# Reviewing a nanobody interface with a DUF4136 protein

The target, a bacterial DUF4136 domain-containing protein or one domain of it: MPPQFAVASYIHPITHQRSVTPHYRIALRLTFALFLGAGSATAQSTEDVRRLSGVTSIDVRVEANWDEAITMDVGGATADQFSQALRMTFEETISSAEIAPVFQPGARYTIACHVDTFYEPGQIIYSLRTQLEEDASDGAPVIHWIRSWVGSFSMQQMHVMFTLGQACAERFLGDWQSANSR

The starting binder, a 124-residue nanobody: EVQLVESGGGLVQPGGSLRLSCAASGRISDFLWMGWYRQAPGKGRELVAGINGGGTIIGYADSVKGRFTISRDNAKNTLYLQMNSLRPEDTAVYYCAFLTLDFGDGYATATDYWGQGTLVTVSS

The two are predicted to dock like this:
């Protein structure tokens, strides 16, 4: 039986009544722009794909920052429900793939899916980042492979939030399979 | 260019059942999300039920849990909504919607496709 989660009823578009601070919005937009600026003018390098070769076991982690306007305006859905959907779709997409690394809690390598959201009148802007991390003895993980994207959707398209974990997983699996298929 | 056509709406008494169908002109396995929405007169459109592209995650609005079941048939490229124990407040135009995400260099683009809707009226 597939896992289930609550979905919010359709909510009226976010309006001028938001109380999100300008500095937070500016910082999120600048973060998106800087990420895309470094990679958006040229194709992302595929050189790090070879670092996925031989990675046969992984742990998983998801991290998300849901803009307050999303949780206030979506009705019955909460940040915890969105984070649960993110984790469930991420893990399920990896675990259901025929050619994938084995999920193992505590593995040396962790594949992480990060989602950040930012309200703008009439739409939500999000960043999606997936990366392979390796534990390091000095506490700061080593990043072997990373991909990121920026997207947007209207409040009438809130279902996009439920696809982001699958998207993280599919982008990782595509590159991992390329590096580990003979 | 994907077209979605809903069918199966109609007039039904409270407590009755209907099964809605959403036939797609393309392969539904190519979509990341497929869902049913409804819009009652004078109200906004609300998500009723959804299923992800892999079929592994299903979500329902609280108002329909236990009464409605979303399903799909990939061979027939059709999404279904089985609606049981119907109530007058379920009266609405029901729409299906499908979503793709296309990834370019540093940008993800969402495209959604909507049907024209099918009317469900629940009244004695």
């Amino acid at each position: 039986m597939p896992p289930q989660f609550a979905v919010a009823s359709y909510i009226h578009p976010i309006t001028h009544q938001r109380s999100v601070t300008p500095h937070y919005r500016i910082a999120l937009r600048l973060t998106f722009a800087l990420f895309l600026g470094a990679g958006s003018a040229t194709a992302q390098s595929t050189e790090d794909v070879r670092r996925l070769s031989g990675v046969t076991s992984i742990d998983v982690r998801v991290e998300a920052n849901w803009d307050e306007a999303i949780t206030m305006d979506v009705g019955g859905a909460t940040a915890d429900q969105f984070s649960q959907a993110l984790r469930m779709t991420f893990e399920e997409t990896i675990s259901s793939a025929e050619i994938a690394p084995v999920f193992q809690p505590g593995a040396r390598y962790t594949i992480a899916c990060h989602v950040d959201t930012f309200y703008e009148p009439g739409q939500i802007i999000y960043s999606l980042r997936t990366q392979l991390e390796e534990d390091a003895s000095d506490g700061a993980p080593v990043i072997h492979w990373i991909r990121s994207w920026v997207g947007s959707f209207s409040m009438q398209q809130m279902h996009v939030m439920f696809t982001l974990g699958q998207a993280c997983a599919e982008r990782f699996l595509g590159d991992w399979q390329s590096a580990n298929s003979r | 260019e994907v077209q979605l056509v809903e069918s199966g709406g109609g007039l039904v008494q409270p407590g009755g059942s209907l099964r809605l169908s959403c036939a797609a002109s393309g392969r539904i396995s190519d979509f990341l999300w497929m869902g049913w929405y409804r819009q009652a007169p004078g109200k906004g459109r609300e998500l009723v039920a959804g299923i992800n592209g892999g079929g592994t995650i299903i979500g329902y609005a609280d108002s329909v849990k236990g009464r409605f079941t979303i399903s799909r048939d990939n061979a027939k490229n059709t999404l279904y909504l089985q609606m049981n124990s119907l109530r007058p407040e379920d009266t609405a135009v029901y729409y299906c919607a499908f979503l793709t995400l296309d990834f370019g260099d540093g940008y993800a683009t969402a495209t959604d496709y909507w049907g024209q809707g099918t009317l469900v009226t629940v009244s004695s």

The site centred on a target helix running through H159, F162, T163, Q166, A167, E170 and R171. On one side lay strands carrying L128, W149 and V150; on the other, a helix carrying M88, T89, E92 and T93, and the N-terminal stretch around F5. The starting binder set CDR1 against the central helix, extended CDR3 to the strands and placed CDR2 on the opposite flank.

All structures and outcomes here are model predictions, and none was measured. Numbering is sequential along each chain and follows no antibody scheme. Mutations were always in the binder, and each round was built on and compared with the reference, the best design up to that point.

## The central helix and the CDR2 flank

Round 1 changed CDR1 by W33Q. What followed for predicted binding was severe impairment. The tryptophan had rested against the target's H159 and T163, and with glutamine there the binder could not be placed with confidence. A smaller, flexible, polar side chain probably could not replace the broad indole surface. The starting design remained the reference.

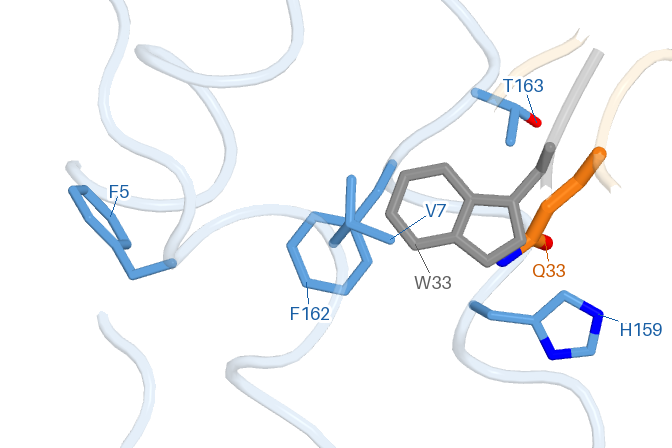
W33Q near target H159, F162 and T163, with the old side chain gray, the new one orange and target residues blue. Each close-up shows one of several predicted models, with close polar atoms joined by dashes; the discussion ignores those that don't recur across predictions.

In round 2, with I58L in CDR2, predicted affinity rose. The isoleucine had touched the target's P2 and made a backbone hydrogen bond with F5. The pose shifted, leucine settled against target F162, and the binder's N52 gained a hydrogen bond to Q166. Moving the side chain's branch one carbon outward may have suited this seating on the central helix. I58L entered the reference.

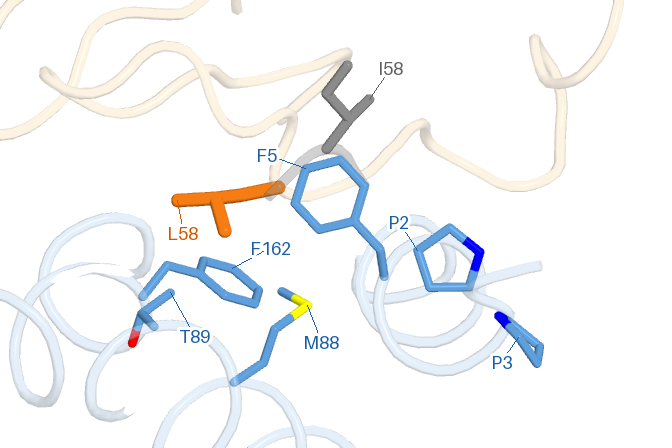
I58L with target P2, F5 and F162.

Round 3 combined G53L with the reversion L58I, and the complex was predicted to form far less readily. Leucine at 53 only grazed the target's Q166 and E170, hardly more than glycine had done. Isoleucine still reached F162, but the pose moved and the binder's N52 lost its bond to Q166. Undoing round 2 plausibly cost something, as might placing a hydrophobic group beside polar residues. Neither mutation was kept.

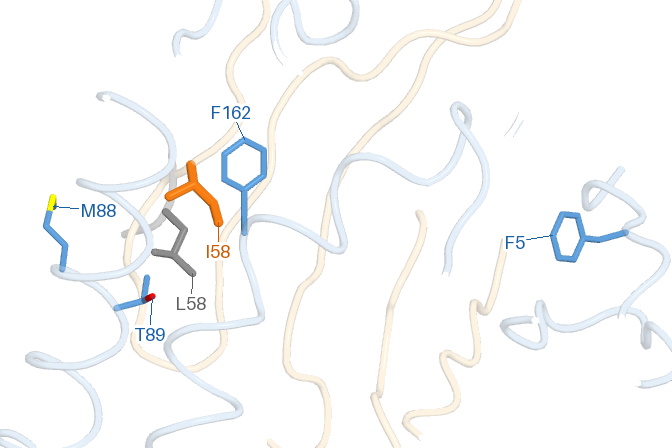
L58I with target F5, M88, T89 and F162.

Once G54D, L58D and G59R were in the sequence in round 4, predicted affinity was lower. In a shifted pose, the new D54 hydrogen-bonded to target T93, while R59 bonded to the backbone of target G75 and lay against A77 and F162. However, aspartate at 58 made no lasting contact, and the binder's W33 and L99 both left T163. The new polar bonds apparently did not repay the lost packing, and the reference stood.

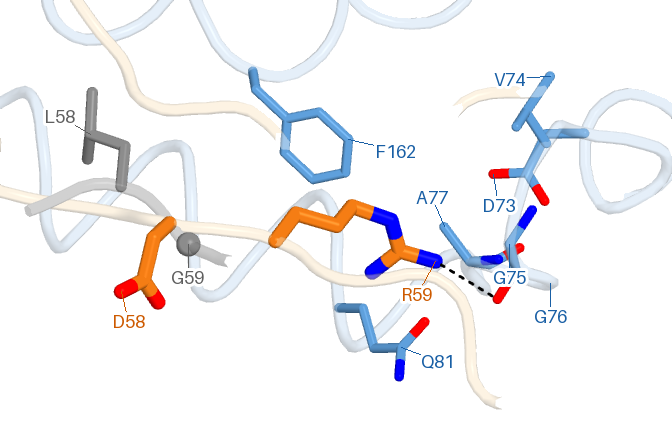
G59R and L58D with target G75, A77 and F162.

## CDR3, the strands and the neighbouring helices

Round 5 changed CDR3 by L99M and F103G, and predicted binding was badly impaired. Methionine kept leucine's contacts with the target's H159, V160 and T163. Glycine, though, gave up everything the phenylalanine had touched: L128 and W149 on the strands, A167 and R171 on the helix. The pose also moved. Losing the ring that bridged these elements was the likelier cause, though it was not tested alone. Both mutations were dropped.

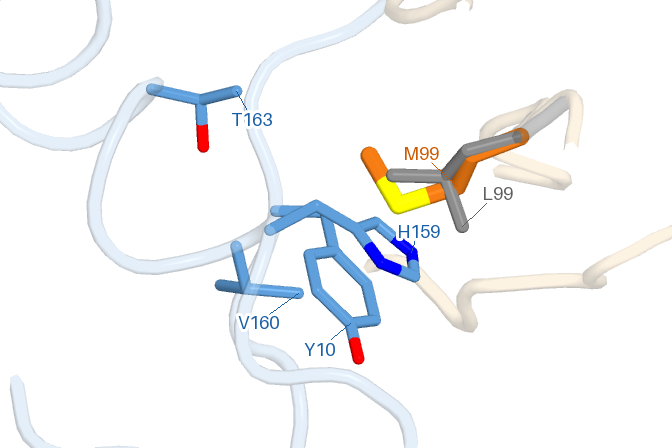
L99M with target H159, V160 and T163, the old binder laid onto the new pose.

With G53S, G54L and Y107S in round 6, modelled affinity rose. The pose adjusted, and serine at 53 made a hydrogen bond to target Q166, which glycine had only brushed. Leucine at 54 met T93, where there had been no steady contact. Position 107 stayed at the margin of W149 and V150. A small hydroxyl group seemed well suited to the glutamine's amide, but this round could not divide the credit. All three mutations joined the reference.

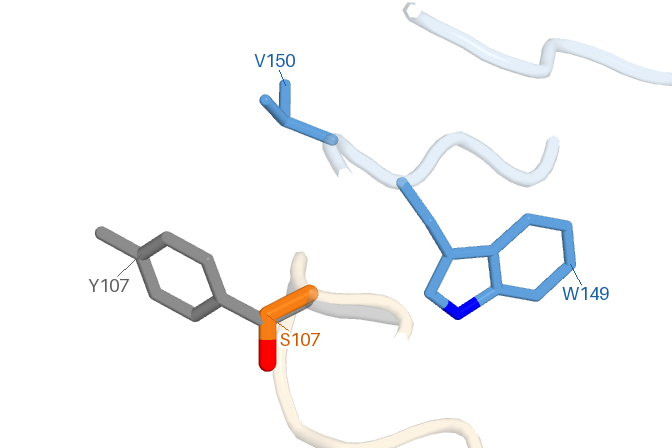
Y107S beside target W149 and V150.

After F103T and D112N in round 7, the complex was expected to form much less readily. Threonine reached only W149 of the target pocket that phenylalanine had filled. Asparagine at 112 still lay against Q157 but moved its hydrogen bond from that residue to H159, and the binder's N52 lost Q166 as the pose shifted. As in round 5, a smaller residue at 103 accompanied a large loss, although removing the charge at 112 may have contributed. The reference was unchanged.

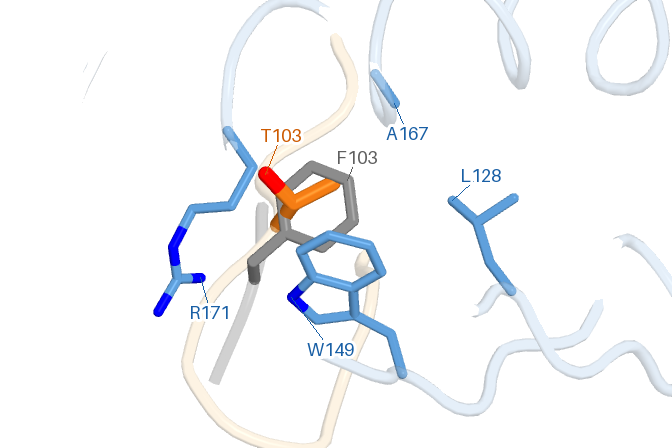
F103T with target L128, W149, A167 and R171.

Once round 8 had introduced L32I and D105T, predicted affinity was higher. Isoleucine kept leucine's contacts with the target's T163 and Q166 and added A167, suggesting a closer fit to the helix. Threonine at 105 merely skimmed A41 and Q44, where aspartate had held no contact. In the adjusted pose, the binder's D112 gained a hydrogen bond to H159 and L99 left T163. Both mutations were carried forward.

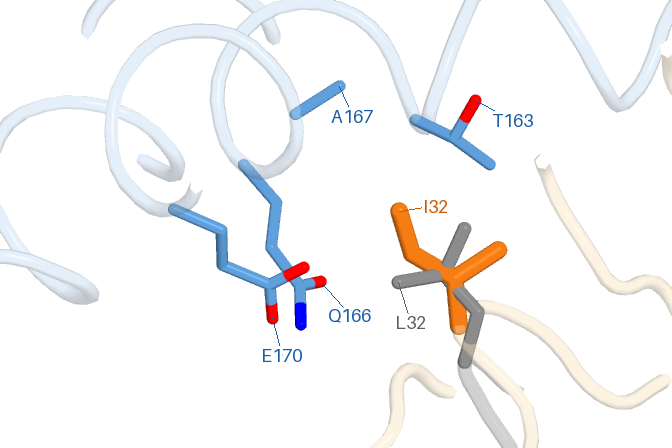
L32I with target T163, Q166, A167 and E170.

Round 9 changed the binder by L99N and S107G, and the predicted effect was weaker binding. The pose shifted, with asparagine keeping target H159 but losing V160, a nonpolar partner better matched to leucine. Position 107 had been marginal and remained so, now brushing only W149. The contacts therefore pointed more toward 99, without isolating it. Neither mutation was retained.

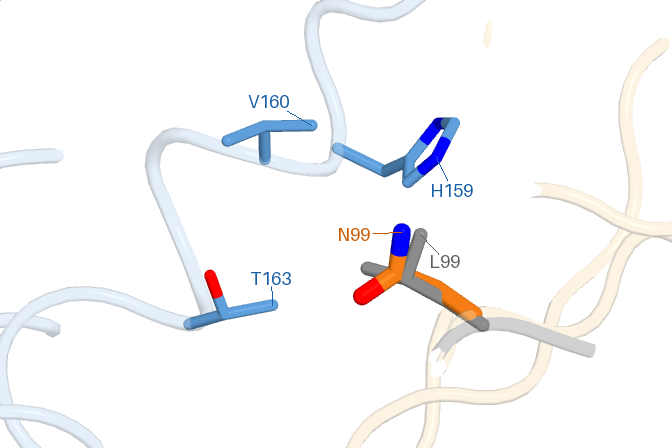
L99N with target H159, V160 and T163.

## The interface rim and the CDR1 contact

With the reversions L54G, T105D and S107Y in round 10, predicted affinity stayed about where it was, and the reference was kept. The pose moved, glycine gave up leucine's contacts with the target's E92 and T93, aspartate lost the faint touch on A41 and Q44, and tyrosine remained peripheral. Since S53 and I32 survived in this variant, they probably carried most of the gains of rounds 6 and 8, unless the reversions offset one another.

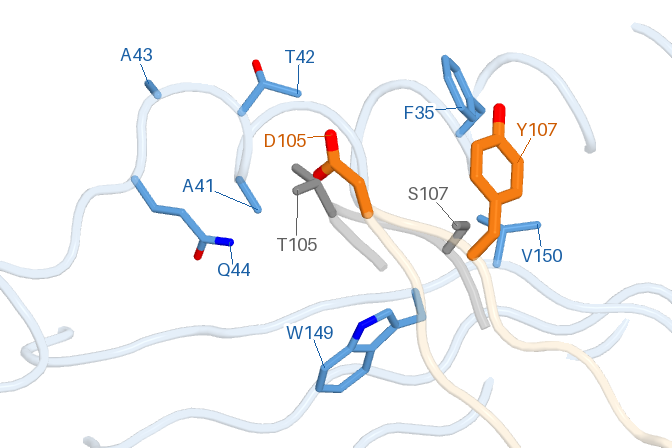
S107Y and T105D near target A41, Q44, W149 and V150.

Round 11 brought W33N, T105P and S107I, and the complex was predicted to form far less readily. No reliable pose emerged, so there were no new contacts to interpret. Replacing the tryptophan that covered target H159 and T163 echoed round 1 and was the leading suspect, though proline could also have distorted CDR3. The variant was discarded.

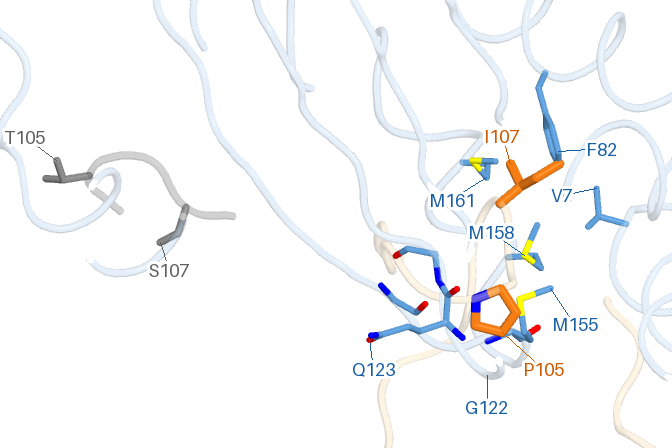
S107I and T105P near target I124, F153 and M155, the variant laid onto the earlier design's pose.

Once L54F, T105V and S107H were in place in round 12, predicted affinity was essentially unchanged. Phenylalanine extended position 54's reach from the target's E92 and T93 to S96 and Q166, while valine had no steady partner and histidine stayed marginal. As the pose shifted, the binder's N52 traded Q166 for E92 and L99 regained T163. Extra contact at this rim brought no evident benefit, and the reference stood.

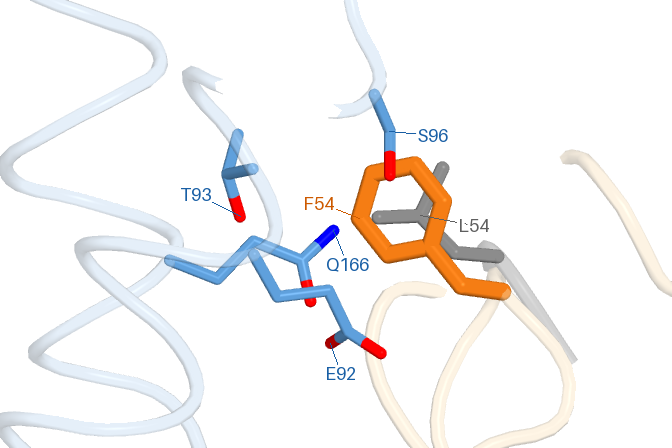
L54F with target E92, T93, S96 and Q166.

## Around target Q166 and E170

Round 13 changed CDR2 by N52Y and L58N, and modelled binding was impaired. Tyrosine gave up the hydrogen bond to target Q166, instead lying against T89 and F162 and bonding to the F162 backbone. Asparagine at 58 touched F5 and F162, but a polar amide was probably a poorer partner for those rings than leucine. Either mutation could have been responsible, and both were dropped.

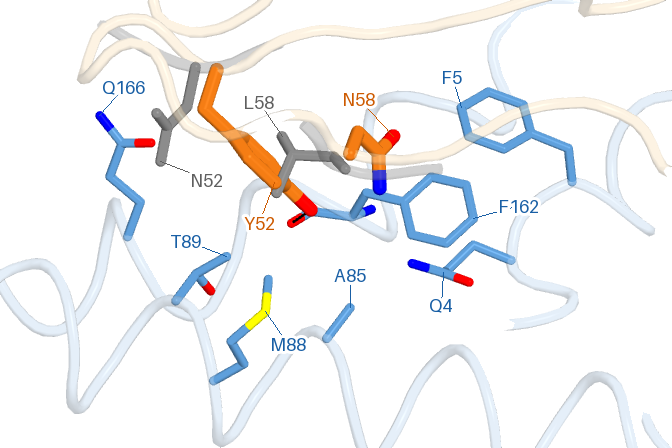
N52Y and L58N with target F5, T89, F162 and Q166.

With I32Y, N52S and T105G in round 14, predicted affinity fell. Tyrosine kept isoleucine's contacts and added a hydrogen bond to target E170, but the shorter serine at 52 scarcely reached Q166, and glycine at 105 touched nothing steadily. In the shifted pose, the binder's L99 and A108 gained T163 and Y126 respectively, while G104 lost its backbone bond to W149. The lost bonds may have outweighed the additions. The reference was retained.

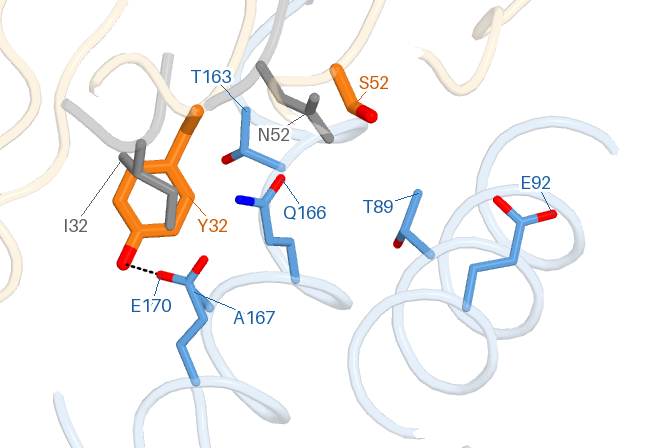
I32Y and N52S with target T163, Q166, A167 and E170.

After I32R and G106Y in round 15, the complex was expected to form less readily. Arginine made a salt bridge with target E170 but left Q166, and tyrosine preserved glycine's backbone bond to V150. The binder repositioned: L99, A110 and W114 gained contacts on the central helix, but W33 left T163 and the bonds from N52 to Q166 and D112 to H159 disappeared. Either larger side chain might have disturbed the seating, and neither was kept.

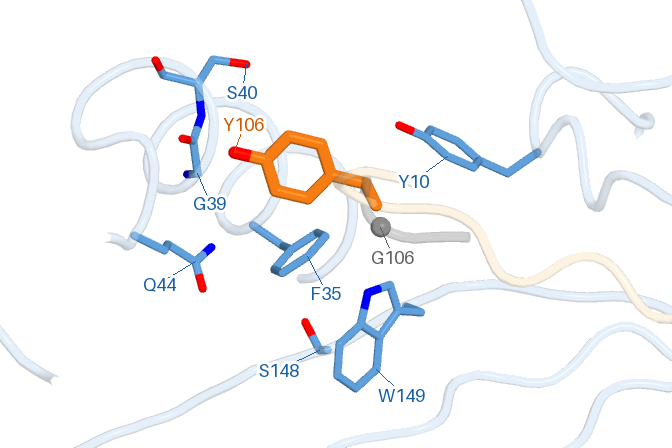
G106Y near target S40, Q44, S148 and W149, the old binder laid onto the new pose.

Once round 16 had added S53K, L54F and F103I, predicted affinity was much lower. Lysine exchanged serine's bond to target Q166 for a salt bridge with E170, and phenylalanine at 54 added S96. Isoleucine at 103 held W149 and A167 but lost L128 and R171. The pose shifted, moving the binder's N52 from Q166 to E92 and parting I32 from A167 and G104 from W149. L54F had been tolerated in round 12, so suspicion fell on 53 and 103. The reference stood.

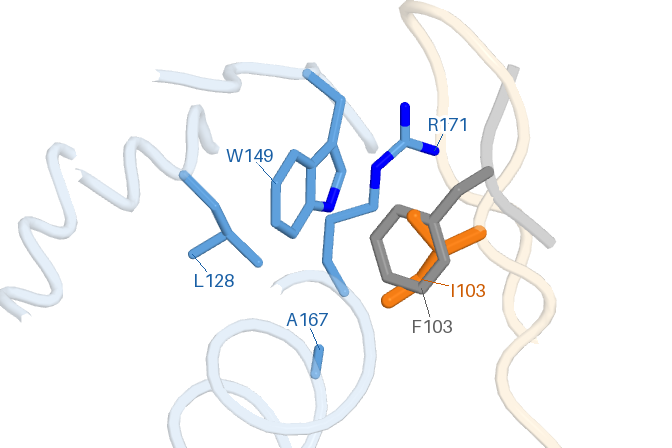
F103I with target L128, W149, A167 and R171.

## The overall interface

The best design was the reference from round 8, carrying L32I, G53S, G54L, I58L, D105T and Y107S. Its interface was modelled with confidence, and it was predicted to bind far better than the start.

Its sequence: EVQLVESGGGLVQPGGSLRLSCAASGRISDFIWMGWYRQAPGKGRELVAGINSLGTILGYADSVKGRFTISRDNAKNTLYLQMNSLRPEDTAVYYCAFLTLDFGTGSATATDYWGQGTLVTVSS

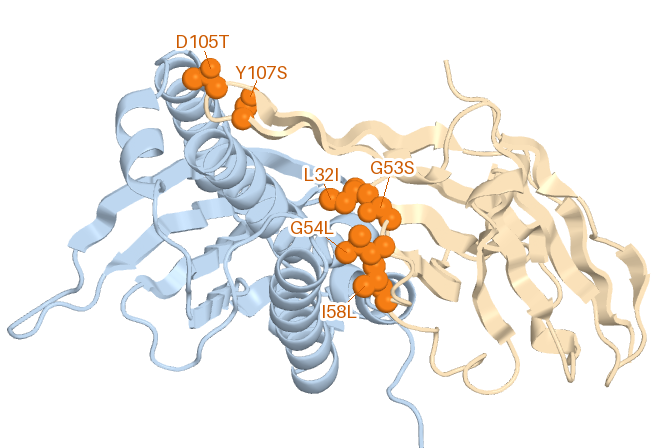
The whole final complex, with the target pale blue, the binder pale orange and side chains differing from the start as orange spheres.

## What the predictions favored

The predictions favored aromatic residues at binder positions 33 and 103: tryptophan over the target's H159 and T163, and phenylalanine among L128, W149, A167 and R171. Every variant replacing either fared far worse, though only W33 was changed alone. Around them, aliphatic side chains suited the central helix, with I32 against T163 and A167, L58 against F162, and L99 against H159 and V160.

Small polar residues were favored at binder positions 52 and 53, facing target Q166. The binder's Y37 and D112 bonded around Q156, Q157 and H159, and the backbone of G104, G106 and A108 fastened CDR3 to W149 and V150. Positions 54, 105 and 107 tolerated varied side chains and looked secondary.

The predictions argued against shrinking either aromatic anchor, putting polar residues at 58 or 99, or adding bulk at 53. Long side chains at 32 or 53 could bond to target E170, but every variant that did so lost existing hydrogen bonds and was predicted to bind more weakly.